# Shaping a nanobody against a Streptomyces acyl carrier protein

A serine in an Asp-Ser-Leu motif, at the start of a helix, is the landmark of this site on a Streptomyces acyl carrier protein. In proteins of this family, that serine carries the phosphopantetheine arm. The binder here is a nanobody of 120 residues.

Target sequence: MNSNLIRILHTGLNVTQESLQPDATLADLGFDSLALVELSMLLKEQAQIDISDTDLHQAGTLGAINGLVEQKLAEQ

Starting nanobody: DVQLVESGGGLVQPGGSLRLSCAASGDISRNILMGWYRQAPGKQRELVATIYRRGLRLYADSVKGRFTISRDNAKNTVYLQMNSLRPEDTAVYYCNAVILRAGGKLEDYWGQGTLVTVSS

In silico complex, binder last:
Amino acid sequence: MNSNLIRILHTGLNVTQESLQPDATLADLGFDSLALVELSMLLKEQAQIDISDTDLHQAGTLGAINGLVEQKLAEQ
Amino acid sequence: DVQLVESGGGLVQPGGSLRLSCAASGDISRNILMGWYRQAPGKQRELVATIYRRGLRLYADSVKGRFTISRDNAKNTVYLQMNSLRPEDTAVYYCNAVILRAGGKLEDYWGQGTLVTVSS
């Protein structure tokens, strides 16, 4: 998975290394709507990746979120 | 319904230190981050430091190593410790809070500001 995404999840949102599985759901990560907005803001500020909280919610899993991150990076 | 009150500004010599405080009151249960901005005369307001709900701290490049943002959750108060102050740090400093409201809307709240003057 993208290294900036992993760092942001671990250091910014306190997600444990054990929870960083591609099939982990938003519920498995303990992500409510507040956490998704926080992730969206951190991705934009720290990694210059512009993904909305709505798109993060629709992705549903960490692996799908990583797919969005990689897609946005390829579009830069 | 959210109020932010800054304090701790003043006149200080170059190389000196100040500690700013921002006390938050009202409904801050869905606060995502708090931060400090500053505005010098004739300039746009600029970000100085941010602290996220889970403790991540981010700084503008111009203040890294000199300023420290911190938070006391028991007091709902955010601090900015400013060390090694320079004349270019002279500005009105504003506290900001970003809160997620119903319908997914982000609301910014601002204090009235506290003046910091760095001059010999």
């Amino acid at each position: 998975m993208n290294s900036n995404l992993i760092r942001i999840l671990h250091t910014g949102l306190n997600v444990t290394q054990e929870s960083l599985q591609p099939d982990a759901t938003l519920a498995d990560l303990g992500f409510d709507s507040l956490a998704l907005v926080e992730l969206s803001m951190l991705l934009k500020e720290q990694a210059q990746i512009d993904i909305s909280d709505t798109d993060l919610h629709q992705a549903g899993t960490l692996g799908a979120i990583n797919g969005l991150v990689e897609q946005k990076l390829a579009e830069q | 319904d959210v109020q932010l009150v800054e304090s701790g500004g003043g006149l200080v010599q170059p190389g000196g230190s100040l500690r700013l405080s921002c006390a938050a009151s009202g409904d801050i249960s869905r606060n995502i981050l708090m931060g400090w901005y500053r505005q010098a005369p004739g300039k746009q307001r600029e970000l100085v430091a941010t602290i996220y709900r889970r403790g991540l701290r981010l700084y503008a490049d111009s203040v890294k190593g000199r300023f420290t943002i911190s938070r006391d959750n028991a007091k709902n108060t955010v601090y900015l410790q400013m060390n090694s102050l320079r004349p270019e740090d002279t500005a009105v400093y504003y506290c900001n809070a970003v809160i997620l409201r119903a319908g997914g809307k982000l609301e910014d709240y601002w204090g009235q500001g506290t003046l910091v003057t760095v001059s010999s």

Every structure and outcome below comes from computation, and nothing is measured at the bench. Residues are numbered sequentially along each chain, not by an antibody scheme. Each variant is compared with the working design, the best one so far. At first that is the starting nanobody, which has no reliable predicted placement on the target.

1. R53Y+L56Q+L100K comes out behind in the prediction. The changes remove a positive charge from CDR2 and make a leucine polar in both CDR2 and CDR3. Neither this variant nor the start settles convincingly on the target, so contacts cannot explain the difference.

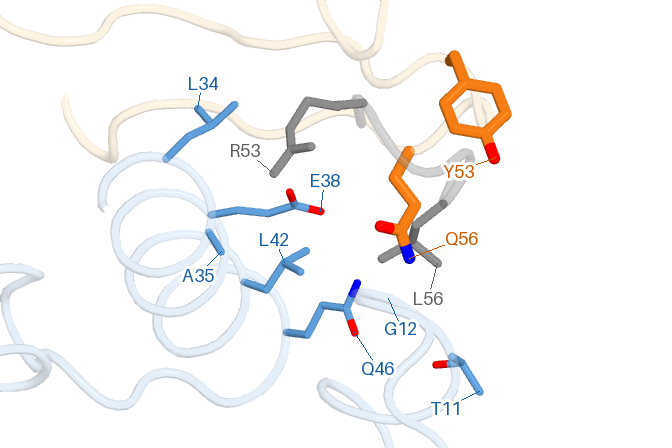
R53Y and L56Q near target Leu34, Glu38 and Leu42, with old side chains in gray, new ones in orange and target residues in blue. Here and below, any dashes link polar atoms that lie close in one sampled model; some don't hold up in repeat predictions, and the text doesn't count them.

2. V98K is predicted to be helpful and becomes the working design. The nanobody now has a credible position, with Lys98 in CDR3 lying against the target's Met41. Lysine has a long hydrocarbon stem beneath its charge, which probably reaches a surface that valine is too short to cover.

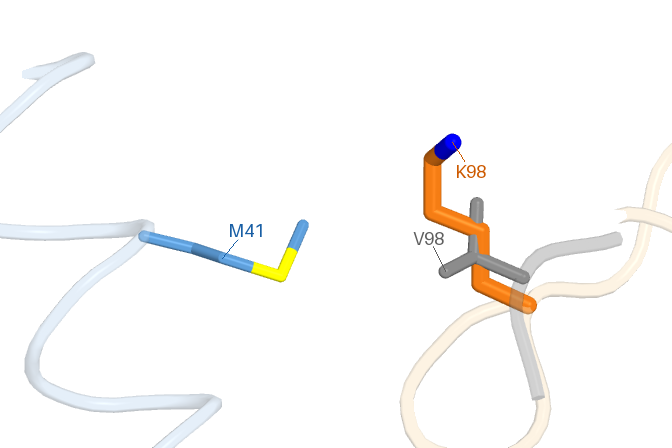
V98K beside target Met41.

3. R54H+L56V, both in CDR2, comes out ahead and is carried forward. Arg54 packed on target Leu13 and hydrogen-bonded to its backbone, whereas His54 keeps the packing and bonds to target Glu38. Val56 covers target Gly12 and Leu42, as leucine did. Nearby, the binder's Tyr52 gains contact with Met41 and loses a hydrogen bond to Glu45. Compact side chains may seat the loop better, though neither change can be credited alone.

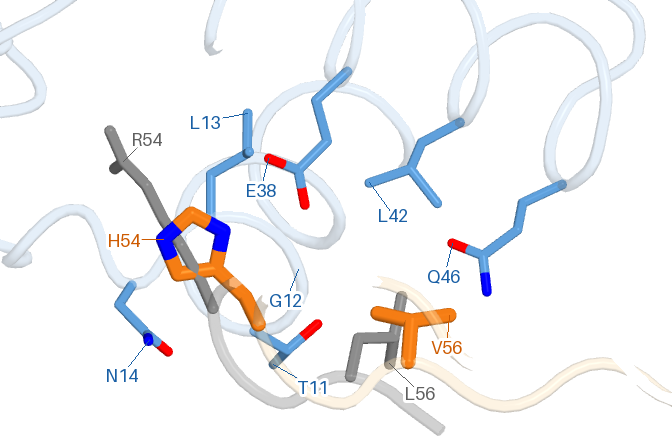
R54H and L56V with target Gly12, Leu13, Glu38 and Leu42.

4. Y52F is predicted to be harmless but no improvement, so it is set aside. Either ring packs on the target's Met41 and Leu42. In this design the tyrosine hydroxyl seems to add little to a mainly hydrophobic contact.

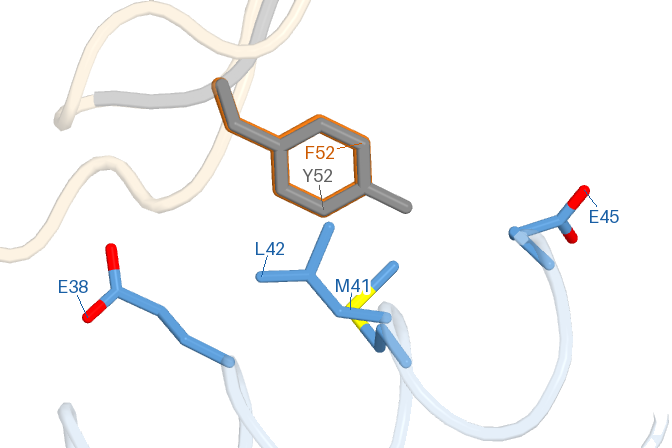
Y52F with target Glu38, Met41, Leu42 and Glu45.

5. With L58S, the prediction comes out about level, and the working design stays. Leu58 in CDR2 rested on target Glu45 and Gln46. Serine hydrogen-bonds to Glu45 instead, and the binder's Tyr52 regains its own bond to that glutamate. The polar gains apparently just offset the lost packing.

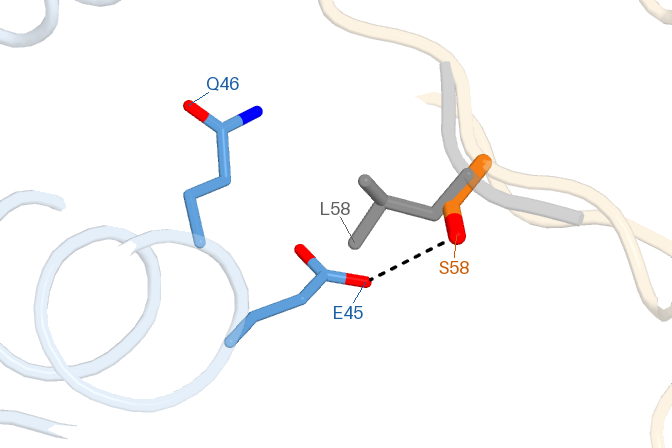
L58S beside target Glu45 and Gln46.

6. R30W+R53F falls far behind in the prediction. Arg30 in CDR1 hydrogen-bonded to the target's Ser33, while Arg53 packed on Leu34 and formed a salt bridge with Glu38. With aromatics in both places, the nanobody has no dependable placement. Losing positive charge beside an acidic surface is a plausible cause, but either change could be responsible.

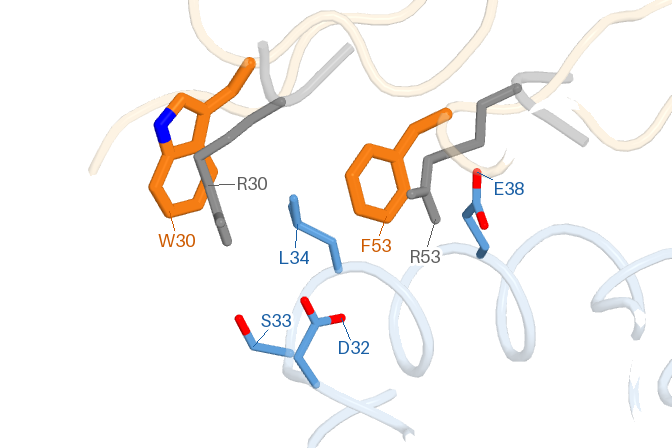
R30W and R53F with target Asp32, Ser33, Leu34 and Glu38.

7. L33P+L58S is predicted to be helpful, and both changes join the working design. Pro33 in CDR1 keeps leucine's contact with target Met41. Ser58 and Tyr52 again hydrogen-bond to target Glu45, and Arg53 adds a backbone hydrogen bond with Glu38. Some contacts go, including the bond from His54 to Glu38. Since L58S alone made no difference, proline probably tips the balance, perhaps by stiffening its loop.

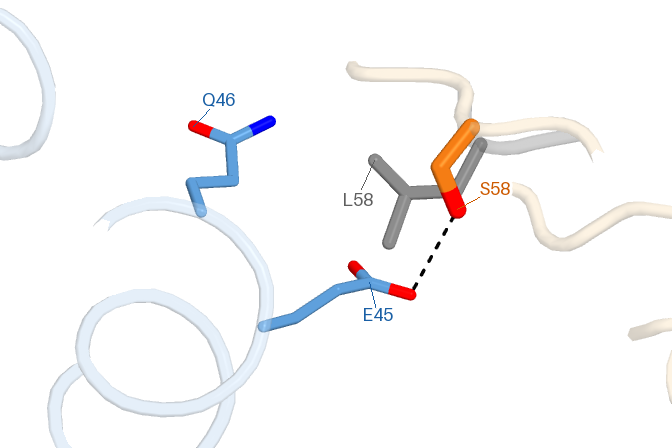
L58S with target Glu45 and Gln46.

8. Y52S is predicted to be very harmful. Tyr52 now lies across the target's Glu38, Met41, Leu42 and Glu45, and hydrogen-bonds to the last of these. Serine keeps a hydroxyl but gives up the ring, and the complex is no longer modelled with confidence. The broad ring therefore looks like the important part.

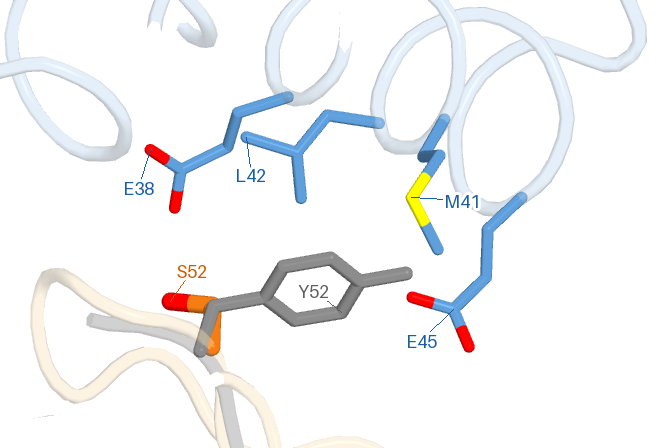
Y52S laid onto the earlier design's pose, with target Glu38, Met41, Leu42 and Glu45.

9. P33G+S58Y+L106F comes out well behind. Pro33 and the CDR3 residue Leu106 both touched target Met41, and Ser58 bonded to Glu45. The variant finds no clear position on the target. Glycine may loosen CDR1, or the new rings may crowd the helix, and these effects cannot be separated.

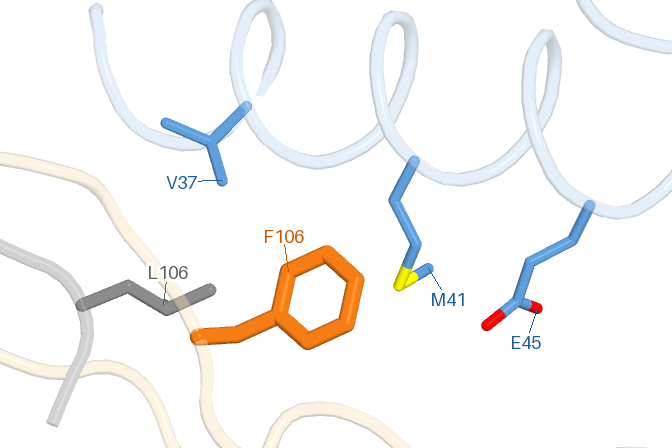
L106F with target Val37, Met41 and Glu45.

10. For Y52Q+R53Q+S58G, the prediction is far worse. These CDR2 changes remove the ring over target Met41 and Leu42, the charge paired with Glu38 and the hydroxyl bonded to Glu45. Glutamine can hydrogen-bond but supplies neither an aromatic face nor a charge, which may be why no convincing complex remains.

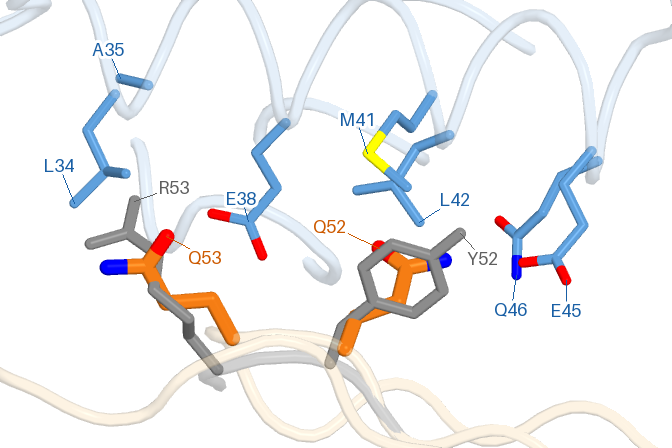
Y52Q and R53Q laid onto the earlier design's pose, with target Leu34, Glu38, Met41, Leu42 and Glu45.

11. Y52F+K105P+L106I comes out ahead in the prediction and becomes the working design. Phe52 keeps the packing on target Glu38, Met41 and Leu42 but lets go of Glu45, which the framework's Leu47 now touches. Where Leu106 met Met41, Ile106 lies on target Ser33, Leu34 and Val37. The binder's Pro33 picks up Leu34 and Glu38 as its neighbor Ile32 loses them. Position 105 makes no lasting contact before or after, so any effect there is probably on loop shape. The gain belongs to the changes as a group.

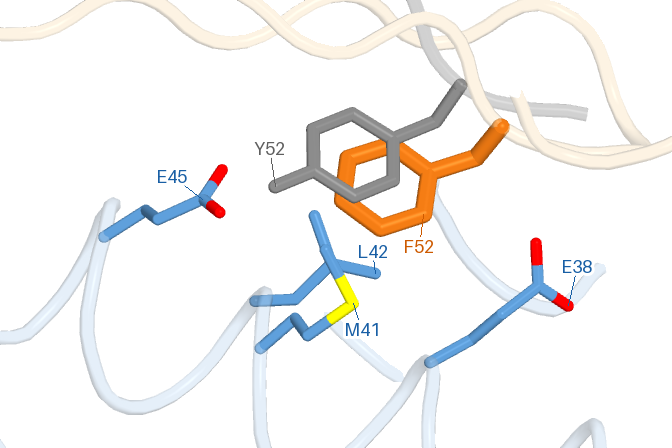
Y52F with target Glu38, Met41, Leu42 and Glu45.

12. R53K, alone, is predicted to be strongly harmful. Arg53 forms salt bridges with the target's Asp32 and Glu38 while packing on Leu34. Lysine keeps the charge, yet the placement becomes unreliable. Arginine's longer reach and flat, branched tip probably let it span these carboxylates in a way that a single amine cannot.

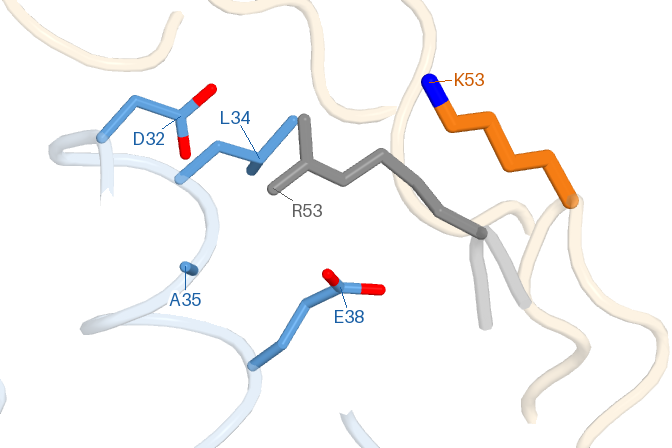
R53K laid onto the earlier design's pose, with target Asp32, Leu34, Ala35 and Glu38.

13. R57G+L100Y lands far behind the working design in the prediction. Arg57 in CDR2 only grazed target Gln46, while Leu100 in CDR3 packed on Asp32 and Leu34. The variant has no trustworthy pose. Tyrosine may be too bulky near the start of the helix, or glycine may make CDR2 too flexible.

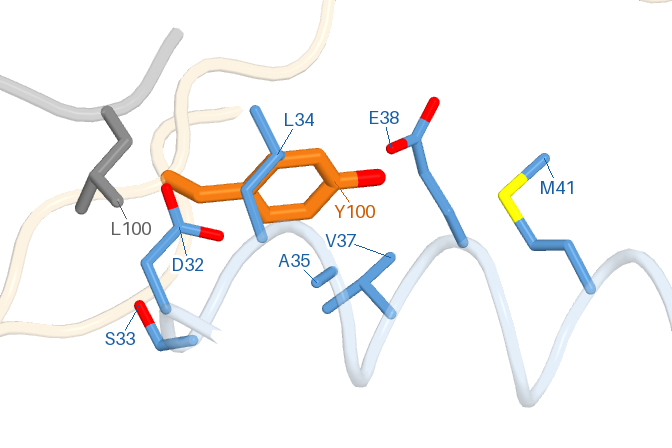
L100Y laid onto the earlier design's pose, with target Asp32, Ser33, Leu34 and Val37.

14. R53E is also predicted to do a great deal of harm. It puts a negative charge where arginine paired with target Asp32 and Glu38, and the modelled complex loses its definition. Repulsion is likely, although the lysine variant suggests that losing arginine's shape is already enough.

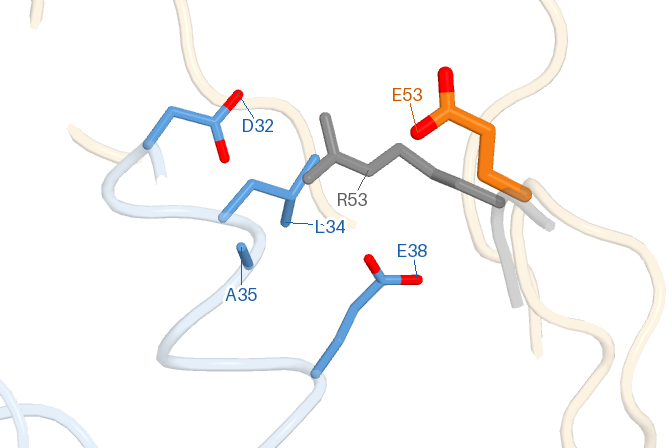
R53E laid onto the earlier design's pose, with target Asp32, Leu34, Ala35 and Glu38.

15. T50N+R53Y comes out far behind. Thr50 in CDR2 only brushed the target's Met41 and Glu45, whereas tyrosine at 53 gives up the salt bridges to Asp32 and Glu38. No reliable placement survives. The single changes at 53 make tyrosine the likelier cause, and the effect of Asn50 stays unknown.

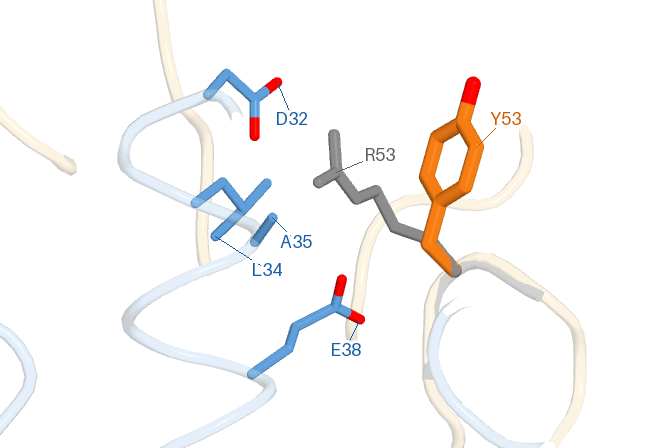
R53Y laid onto the earlier design's pose, with target Asp32, Leu34, Ala35 and Glu38.

16. The prediction finds R53P+K98T very harmful, and the nanobody again fails to settle. Proline removes arginine's charge pairing and constrains the CDR2 backbone. Threonine, about the size of the original valine, probably cannot match the reach of Lys98 across target Val37 and Met41. Either loss could be sufficient.

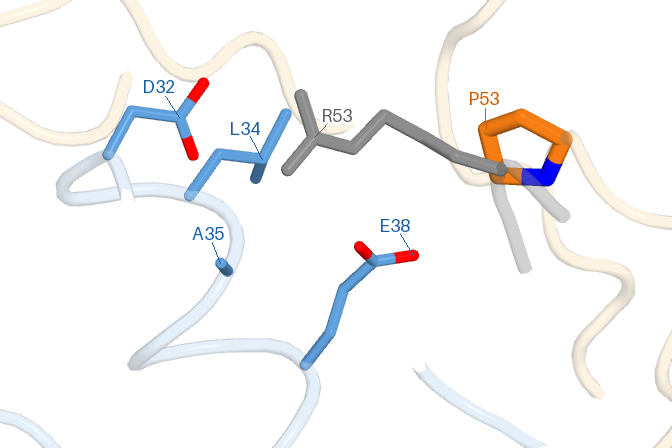
R53P laid onto the earlier design's pose, with target Asp32, Leu34, Ala35 and Glu38.

17. I106L puts the design far behind in the prediction. The nanobody still docks, but leucine touches only target Val37, where isoleucine also covered Ser33 and Leu34. Elsewhere the binder's Val56, Lys98 and Leu100 lose contact with Leu42, Val37 and Asp32, respectively. A new hydrogen bond from Thr50 to target Glu45 and contact between Leu100 and Ser33 do not compensate. Isoleucine's branch near the backbone seems to suit this spot, at least with Pro105 next door.

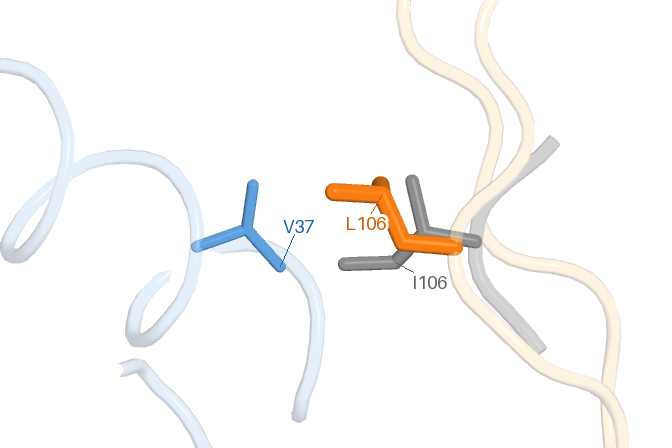
I106L beside target Val37, with the old binder laid onto the new pose.

18. F52L is predicted to be markedly harmful. Leucine still packs on target Glu38 and Leu42 but no longer reaches Met41. Hydrophobicity alone appears insufficient here, and covering the whole patch probably takes the width of a ring.

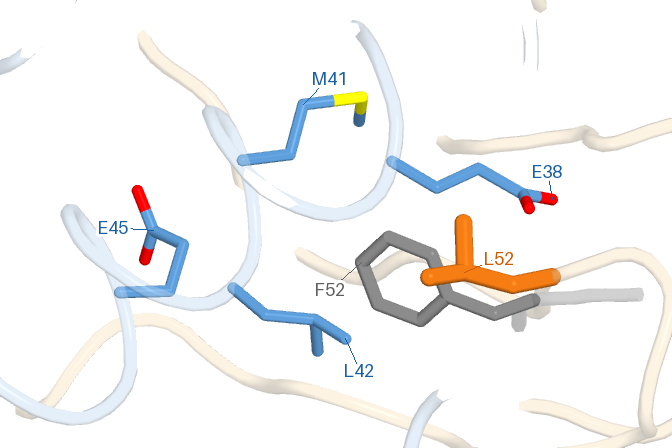
F52L with target Glu38, Met41, Leu42 and Glu45.

19. F52Y+K98G comes out far behind, with no dependable pose. Phe52 packed on target Glu38, Met41 and Leu42, and Lys98 on Val37 and Met41. Tyrosine served at 52 in earlier designs, so suspicion falls on glycine, which removes the side chain at 98 entirely, though that change is not tested alone.

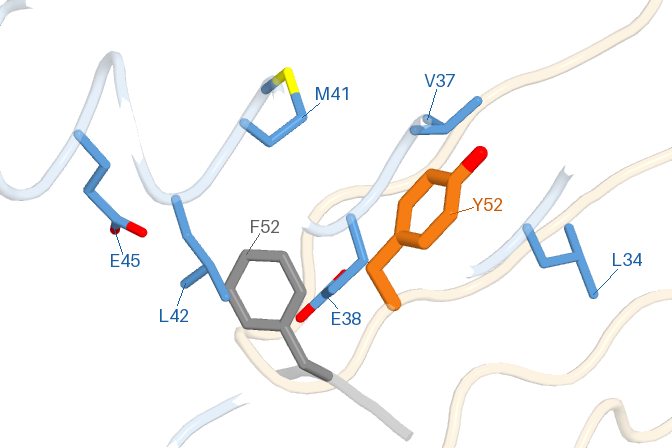
F52Y with target Glu38, Met41, Leu42 and Glu45.

The best design overall is variant 11, which carries L33P+Y52F+R54H+L56V+L58S+V98K+K105P+L106I. It comes out far ahead of the start, and its interface is predicted with confidence.

Final nanobody: DVQLVESGGGLVQPGGSLRLSCAASGDISRNIPMGWYRQAPGKQRELVATIFRHGVRSYADSVKGRFTISRDNAKNTVYLQMNSLRPEDTAVYYCNAKILRAGGPIEDYWGQGTLVTVSS

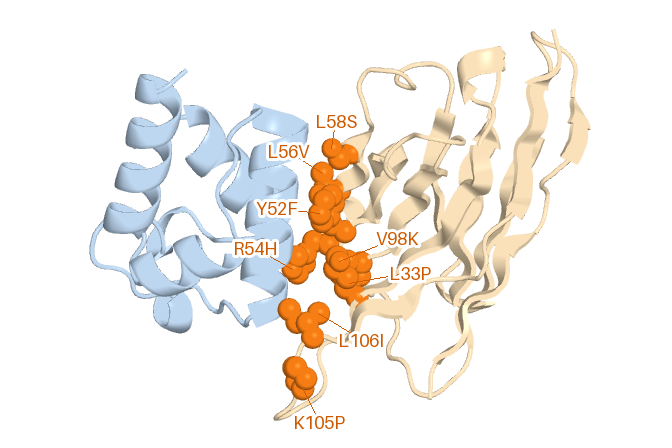
The whole final complex, with the target in pale blue, the binder in pale orange and side chains that differ from the start as orange spheres.

The predictions favor a binder that covers the hydrophobic face of the target helix, from Leu34 through Val37 and Met41 to Leu42, while pairing with the acids beside it. Binder position 53 calls for arginine, bridging target Asp32 and Glu38. Position 52 calls for an aromatic ring over Met41 and Leu42, with the hydroxyl apparently optional. In CDR3, the favored residues are a long lysine at 98 across Val37 and Met41, and isoleucine at 106 against Ser33, Leu34 and Val37.

The evidence is less direct around the edges. There the modelled interface uses the binder's Pro33 and Leu100 near target Leu34, His54 and Val56 against the stretch from Gly12 to Asn14, and Ser58 and Leu47 at Glu45.

The predictions argue against replacing Arg53, losing the ring at 52, shortening the side chain at 98 or returning to leucine at 106. Even the conservative swaps of arginine to lysine and isoleucine to leucine are computed to be costly, so this site appears to select for side-chain shape as well as charge and hydrophobicity.